A histidine sits in a loop on the surface of our target, the PTS sugar transporter subunit IIA from Lachnospiraceae, with hydrophobic side chains nearby and a helix bearing aspartates alongside. Facing it is a 90-residue minibinder. Every structure and every effect on binding here is inferred by computation, not observed.

The target's sequence is: MLKDILAGRIQIADKAENWKKAIAMVIEPMQKDGVVEGRYLQAIYENVAVNGDYFIIMPEFAMPHTRPEYGALKNGLSLLKLREPVTFSSGQKVSYLIGIAATDSDAHVDTLAELVDVLMDEEVLEKLKNADSVEELQEVFA

The binder starts as: NEAAERLFEALERYVEKDADKKDPRYRELLLKAVEIFVEVMEEPDSSSNQDLIDAVYEKVSDFLEDVEDKDVKKAIRTAYIIFRSLIFLI

Predicted complex (target, then binder):
């Protein structure tokens, strides 16, 4: 289920220059695959300006997203692991970014519930911490 | 109003999927947490999504202090995270 929605959009990097770059890095694969329009990223930045770091909803995890009418064309996920955490404007440190695009609220809820339920599993979190390659990250969600 | 209704339906569906695994009182506790989310959203004084999130967090945190089952606590925290994510989509 999550594997299919991710569709291989999994990245690992040593660091991101800043939090804006980190968001851009995780959204880019979905833009490349036609899951989101180019304006989706700018809409996320604008939402942050109004609402702050609204998408840091679990320790170390940011889930950048915005409303479908701002450029979500398909349902999709994208994962970026940073070996060195990036610090957001709130001072919160993030090692995992998961970009979310949804065209339908019901599908979004189902995907988010499955994603969060998996991420609340301590065994899964340990595997994420120990993963040092895209292939190992892919196996966490298989 | 319609946004709150859609959010309640989505969270209720999550609770139904999760509650089948465990104790019948598990479902009751999750639904009480969802009612807190909806009640805060219907407050006429709420002026921003962050104010709503802060208010829900405080009420859910107080509620969680009375819950001893760690699996129930985890499920309630998950429902809260879904609420936080959805409020900016609806």
């Amino acid at each position: 289920m999550l594997k299919d929605i991710l569709a291989g959009r999994i990245q690992i990097a040593d660091k991101a220059e800043n939090w804006k770059k980190a968001i851009a890095m995780v959204i880019e694969p979905m833009q490349k695959d036609g899951v989101v329009e180019g304006r989706y990223l700018q809409a996320i930045y604008e939402n942050v300006a109004v609402n702050g770091d609204y998408f840091i909803i679990m320790p170390e995890f940011a889930m950048p997203h915005t409303r479908p009418e701002y450029g979500a064309l398909k349902n999709g996920l994208s994962l970026l692991k940073l070996r060195e955490p990036v610090t957001f404007s709130s001072g919160q440190k993030v090692s995992y970014l998961i970009g979310i695009a949804a065209t339908d609220s019901d599908a979004h809820v189902d995907t988010l519930a499955e994603l969060v339920d998996v991420l609340m599993d301590e065994e899964v979190l340990e595997k994420l911490k120990n993963a040092d390659s895209v292939e190992e990250l892919q196996e966490v969600f298989a | 109003n319609e946004a709150a209704e859609r959010l309640f339906e989505a969270l209720e569906r999550y609770v139904e999927k999760d509650a089948d695994k465990k104790d019948p009182r598990y479902r009751e506790l999750l639904l009480k947490a969802v009612e807190i989310f909806v009640e805060v959203m219907e407050e006429p004084d709420s002026s921003s999504n962050q104010d709503l999130i802060d208010a829900v967090y405080e009420k859910v945190s107080d509620f969680l202090e009375d819950v001893e089952d760690k699996d129930v606590k985890k499920a309630i925290r998950t429902a809260y995270i879904i609420f936080r994510s959805l409020i900016f989509l609806i």

That histidine is the target's H65. The binder lays its fourth helix across it, while its first helix meets the target around D106 to A113. Each step modifies the best design so far, the incumbent, and is judged against it.

We begin with I82V, L86M and L89K on the binder's fourth helix, and predicted binding is weaker. Originally, I82 rests on the target's A113, L86 on V109, and L89 against H65, T66, R67 and H108. The variant cannot be placed reliably, so its contacts are unknown. A lysine near R67 might be unwelcome, but the three replacements cannot be separated.

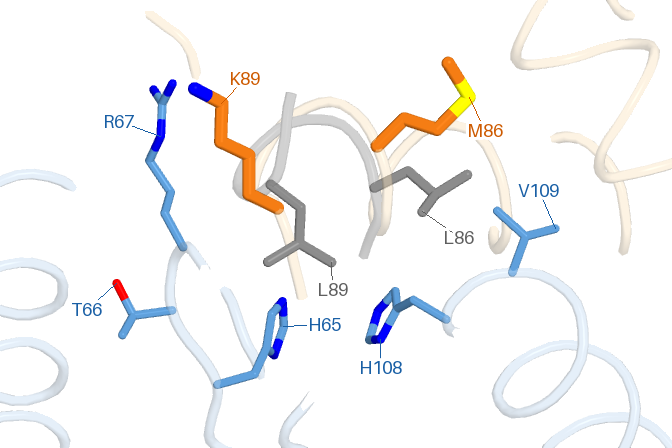
L89K and L86M, overlaid on the earlier pose near H65, R67, H108 and V109, with old side chains gray, new ones orange and target residues blue. The close-ups each come from a single predicted structure, whose polar contacts are dashed; some don't hold up in repeat predictions, and the text doesn't count them.

Next comes S85N, which the calculation disfavors. The binder's serine lies against the target's L112 and makes a backbone hydrogen bond with H65. Again the variant's pose is uncertain; perhaps a polar amide suits this partly hydrophobic spot poorly.

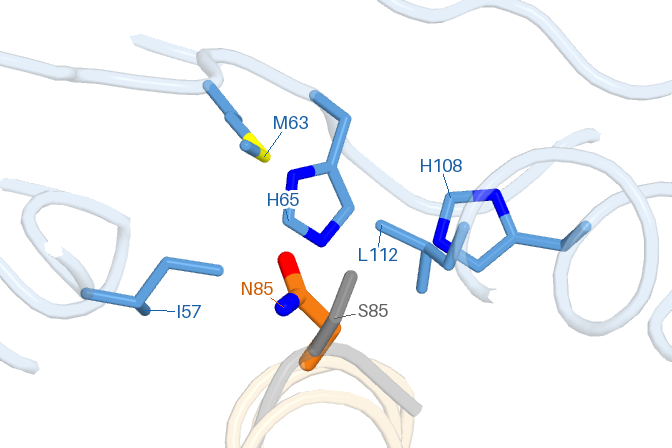
S85N beside the target's H65, H108 and L112.

Now take A3R, A10S and T78I together: predicted binding is far stronger. Position 3 has no lasting target contact either way, and S10 only grazes the region where A10 met V109. T78 touched the target's V116, whereas isoleucine reaches A113, D117 and M120. The binder's R84 loses a hydrogen bond to the Y54 backbone. Added hydrophobic coverage at 78 is a plausible explanation, though it is not tested alone. All three replacements enter the incumbent.

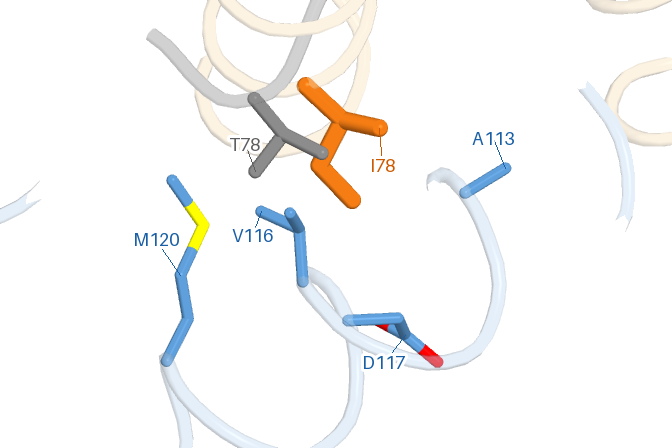
T78I among the target's A113, V116, D117 and M120.

I82M, on the same helix, is expected to reduce affinity. Isoleucine covers the target's V109 and A113; methionine shifts to L112 and A113, and the binder's K17 loses its salt bridge to D110. A longer, more flexible chain may fit this patch less snugly.

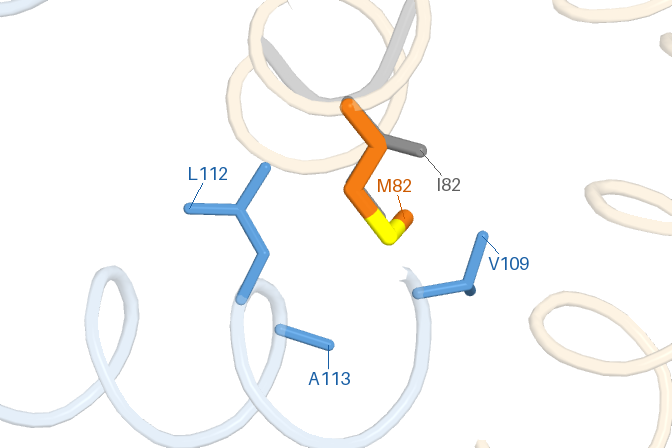
I82M facing the target's V109, L112 and A113.

On the first helix, K17R is predicted to be harmless, with no real gain. Arginine keeps the salt bridge to the target's D110 and also leans against that residue. Either positive side chain seems adequate, and lysine stays.

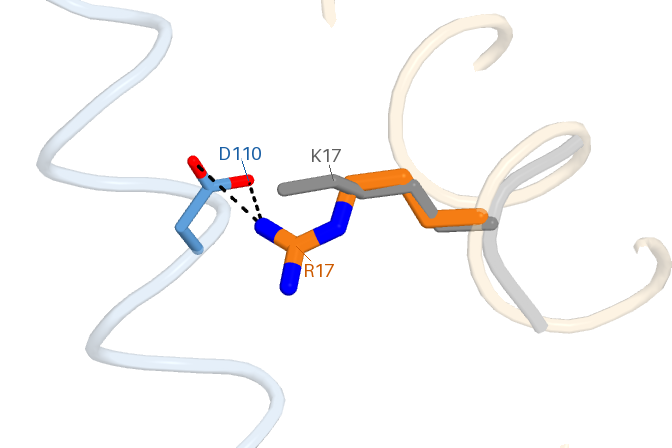
K17R next to the target's D110.

With F88Y, the design is superior by the score. Both rings lie against the target's N51 and Y54, so the contacts don't explain the gain, although a hydroxyl may suit these polar neighbors. Y88 is carried forward.

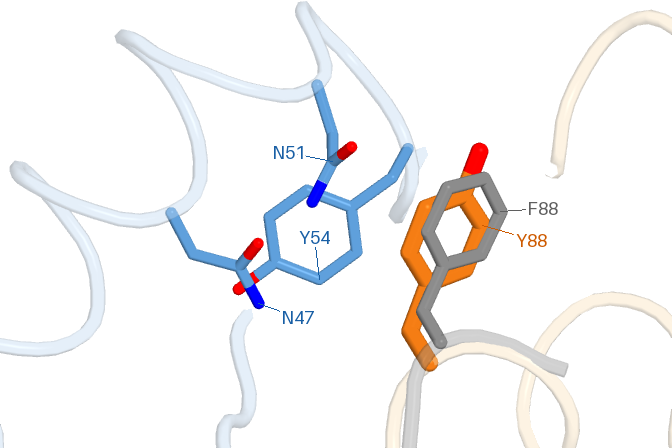
F88Y near the target's N47, N51 and Y54.

The next step, R13D, is predicted to be harmful. On the binder's first helix, arginine lies along the target's D106 and forms a salt bridge with D110. Aspartate puts a negative charge beside D110, probably trading attraction for repulsion.

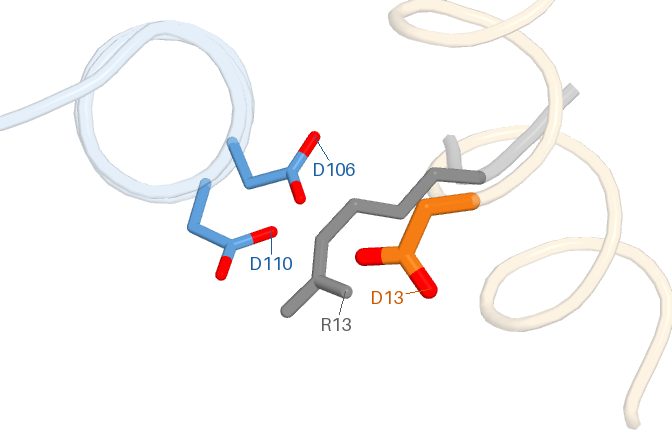
R13D opposite the target's D106 and D110.

K74R, back on the fourth helix, is expected to enhance affinity. Lysine already pairs with the target's D117 and touches M120. Arginine does both and adds a hydrogen bond to the D117 backbone, plausibly because its guanidinium group can donate in several directions. R74 joins the incumbent.

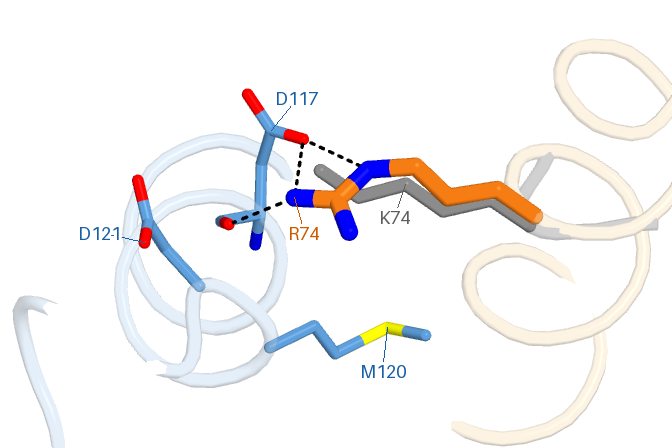
K74R with the target's D117, M120 and D121.

Combine R74Q, R77M and Y88T, and the design is far inferior by the score. Q74 still hydrogen-bonds to the target's D117 but cannot form a salt bridge. M77 merely brushes M120, where arginine rested, and T88 meets N51 and Y54 without a ring. The binder's N49 gains a hydrogen bond to N51, evidently too little compensation. Lost charge and lost aromatic surface could both contribute.

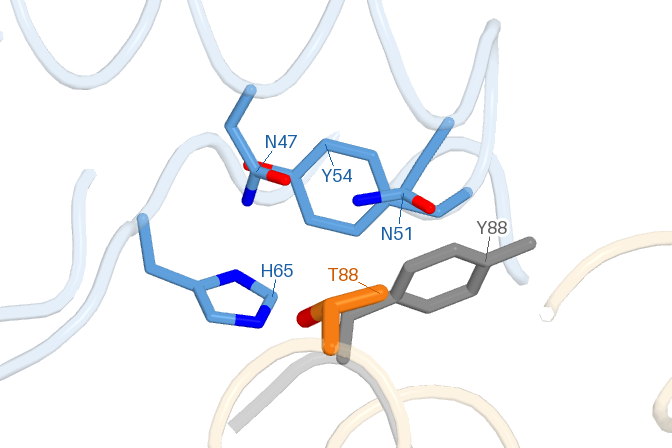
Y88T near the target's N47, N51, Y54 and H65.

For R13P with I82L, predicted binding is essentially unchanged. Leucine meets the target's V109, L112 and A113, just as isoleucine does. Proline scarcely reaches D106, and the salt bridges from positions 13 and 17 to D110 vanish, while the binder's S10 gains a hydrogen bond to S105. The contacts don't readily explain this tolerance, especially since proline usually strains a helix. The incumbent stands.

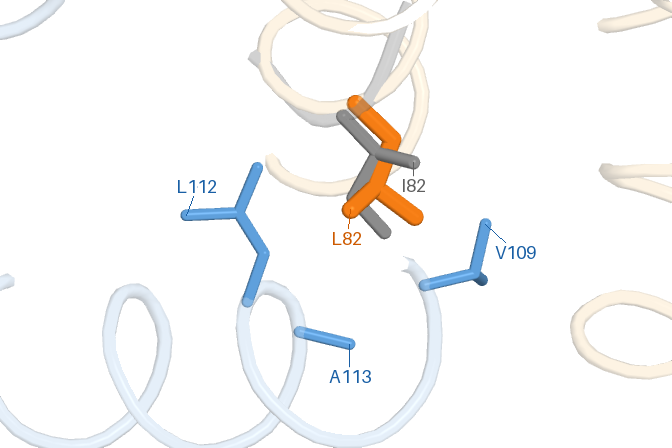
I82L against the target's V109, L112 and A113.

The pair R13I and I90A is disfavored by the calculation. I13 touches the target's D106 but gives up D110. At the binder's tip, I90 only skims S105, while A90 makes a backbone hydrogen bond with R67. The missing salt bridge may matter, but the proline variant managed without it, so the cause remains open.

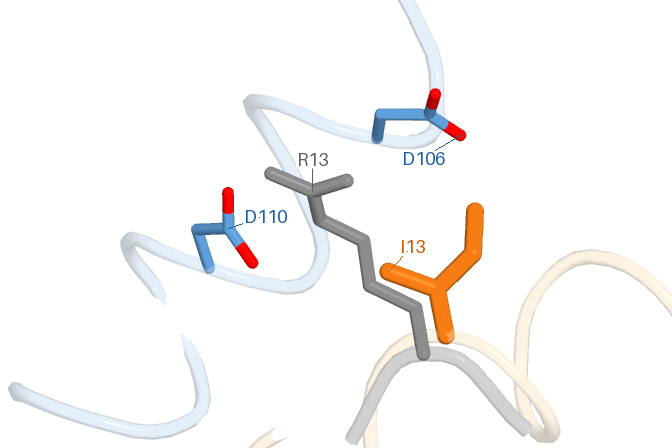
R13I beside the target's D106 and D110.

When we make Y14Q, on the first helix, predicted binding weakens. Tyrosine covers the target's A113; glutamine instead touches V109 and hydrogen-bonds to D110. The binder's R13 and L89 also lose some packing. A new hydrogen bond apparently does not repay the loss of a ring over a nonpolar surface.

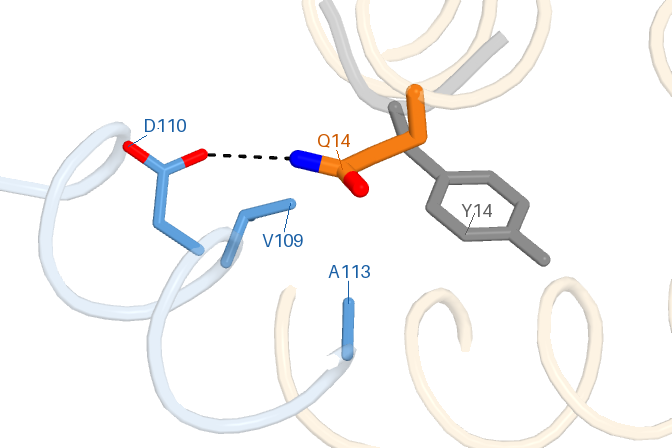
Y14Q near the target's V109, D110 and A113.

Y88G is expected to reduce affinity sharply. Glycine has no side chain to lay against the target's N51 and Y54, and hardly touches them, despite polar contacts gained elsewhere by the binder's R13 and R84. Glycine may also loosen the helix. Both this and the threonine variant fit a preference for a ring here.

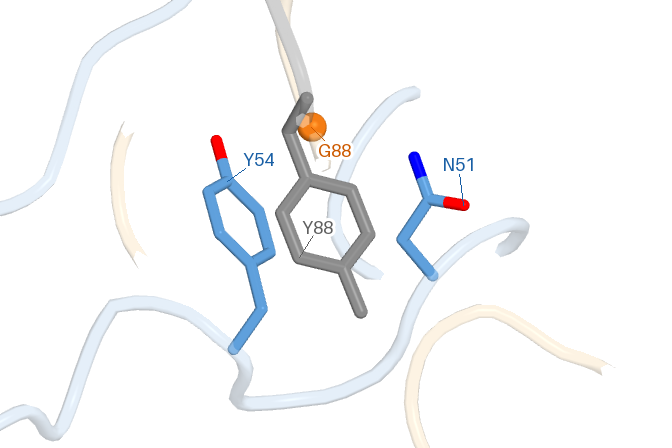
Y88G facing the target's N51 and Y54.

S10A restores a starting residue, and the calculation is indifferent. Serine and alanine alike make only glancing contact near the target's D106 and V109. This suggests that A10S contributed little to the earlier gain. Serine stays.

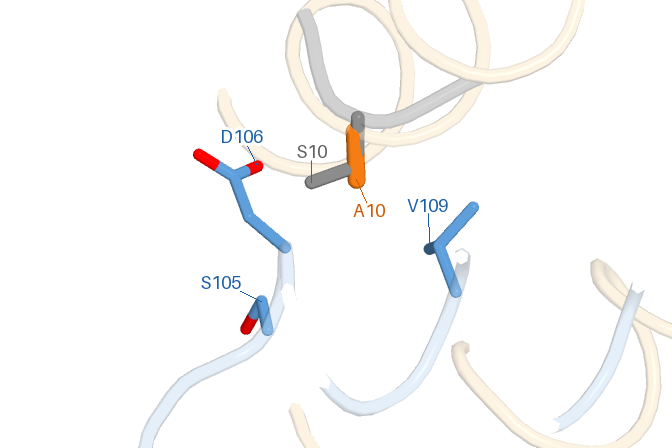
S10A near the target's S105, D106 and V109.

At the binder's terminus, I90V is predicted to be neutral. A faint contact with the target's S105 gives way to a faint one with R67. Neither side chain seems to do much, and isoleucine remains.

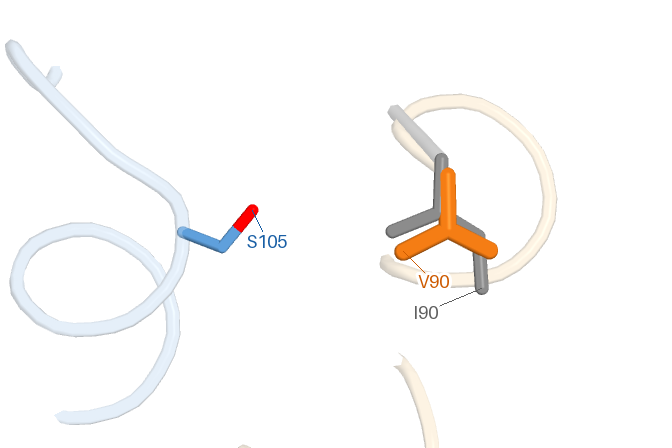
I90V near the target's S105.

Now R13D comes with I82L, and the result is inferior by the score. Leucine preserves the contacts with the target's V109, L112 and A113, while D13 loses the salt bridge and sits near the like-charged D106. Since R13D was also disfavored alone, it is the likelier cause.

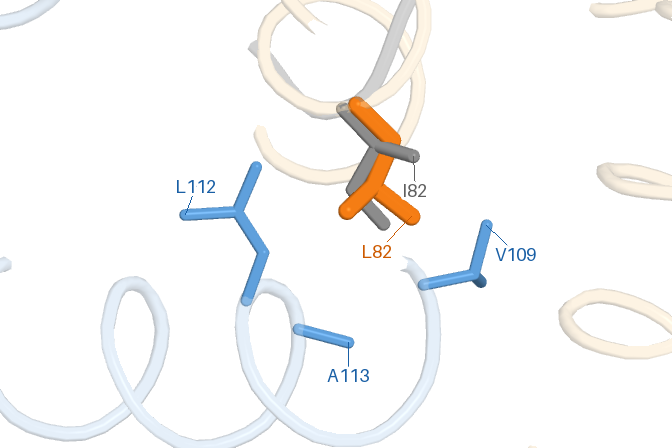
I82L beside the target's V109, L112 and A113.

Pair I82L with S85I, and predicted binding is stronger. L82 holds the target's L112 and A113 but leaves V109. In the incumbent, S85 hydrogen-bonds to H65 and H108; isoleucine has a backbone hydrogen bond with H65 and presses against both H65 and I100. The binder's L86 and L89 shed some contacts, while R13 gains a hydrogen bond to the D106 backbone. Filling hydrophobic space beside the histidine is an attractive explanation, but neither replacement is tested alone. Both are kept.

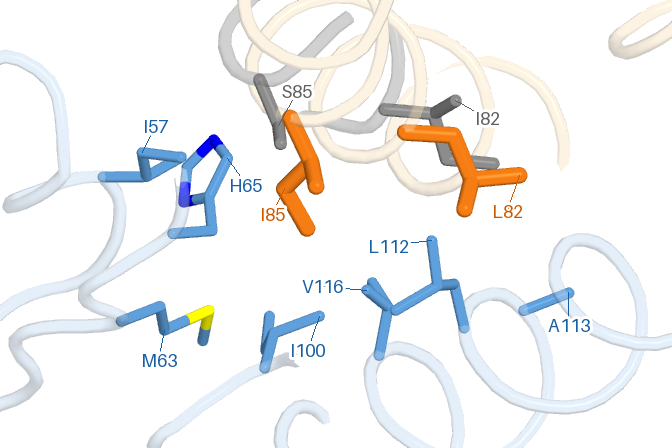
S85I and I82L among the target's M63, H65, I100, L112 and A113.

R84Q, on the fourth helix, is predicted to be harmful. Both side chains touch the target's I57, but the neighboring I85 loses its contact with I100. Arginine may help seat the helix, though its own contacts do not show how.

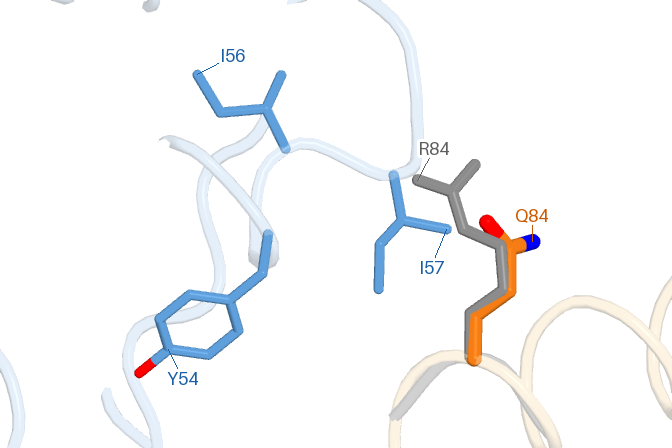
R84Q near the target's Y54, I56 and I57.

The best design overall is therefore the one reached with I82L and S85I, which also carries A3R, A10S, K74R, T78I and F88Y. Its modelled interface is confident, and its predicted binding is far stronger than at the start.

Its sequence is: NERAERLFESLERYVEKDADKKDPRYRELLLKAVEIFVEVMEEPDSSSNQDLIDAVYEKVSDFLEDVEDKDVKRAIRIAYILFRILIYLI

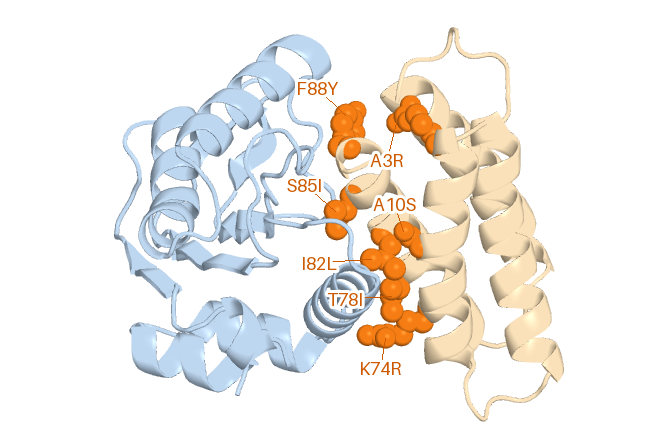
The final complex, with the target pale blue, the binder pale orange and side chains that differ from the start as orange spheres.

So what does this target want? The predictions favor a hydrophobic face on the binder's fourth helix: I78 over the target's V116 and M120, I81 against I57 and M58, leucine or isoleucine at 82 over L112 and A113, and I85 and L89 around H65. Support for these comes from combined replacements or modelled contacts. Single replacements favor tyrosine at 88 against N51 and Y54, tyrosine at 14 over A113, arginine at 74 for D117, and arginine at 84 beside I57.

The predictions also favor positive residues facing the target's D106 and D110, with arginine at 13 and lysine or arginine at 17, although one variant does without those salt bridges. Positions 10 and 90 tolerate conservative changes. What the calculation would have us avoid is aspartate at 13, methionine at 82, asparagine at 85, glutamine at 14 or 84 and, especially, stripping the ring from 88.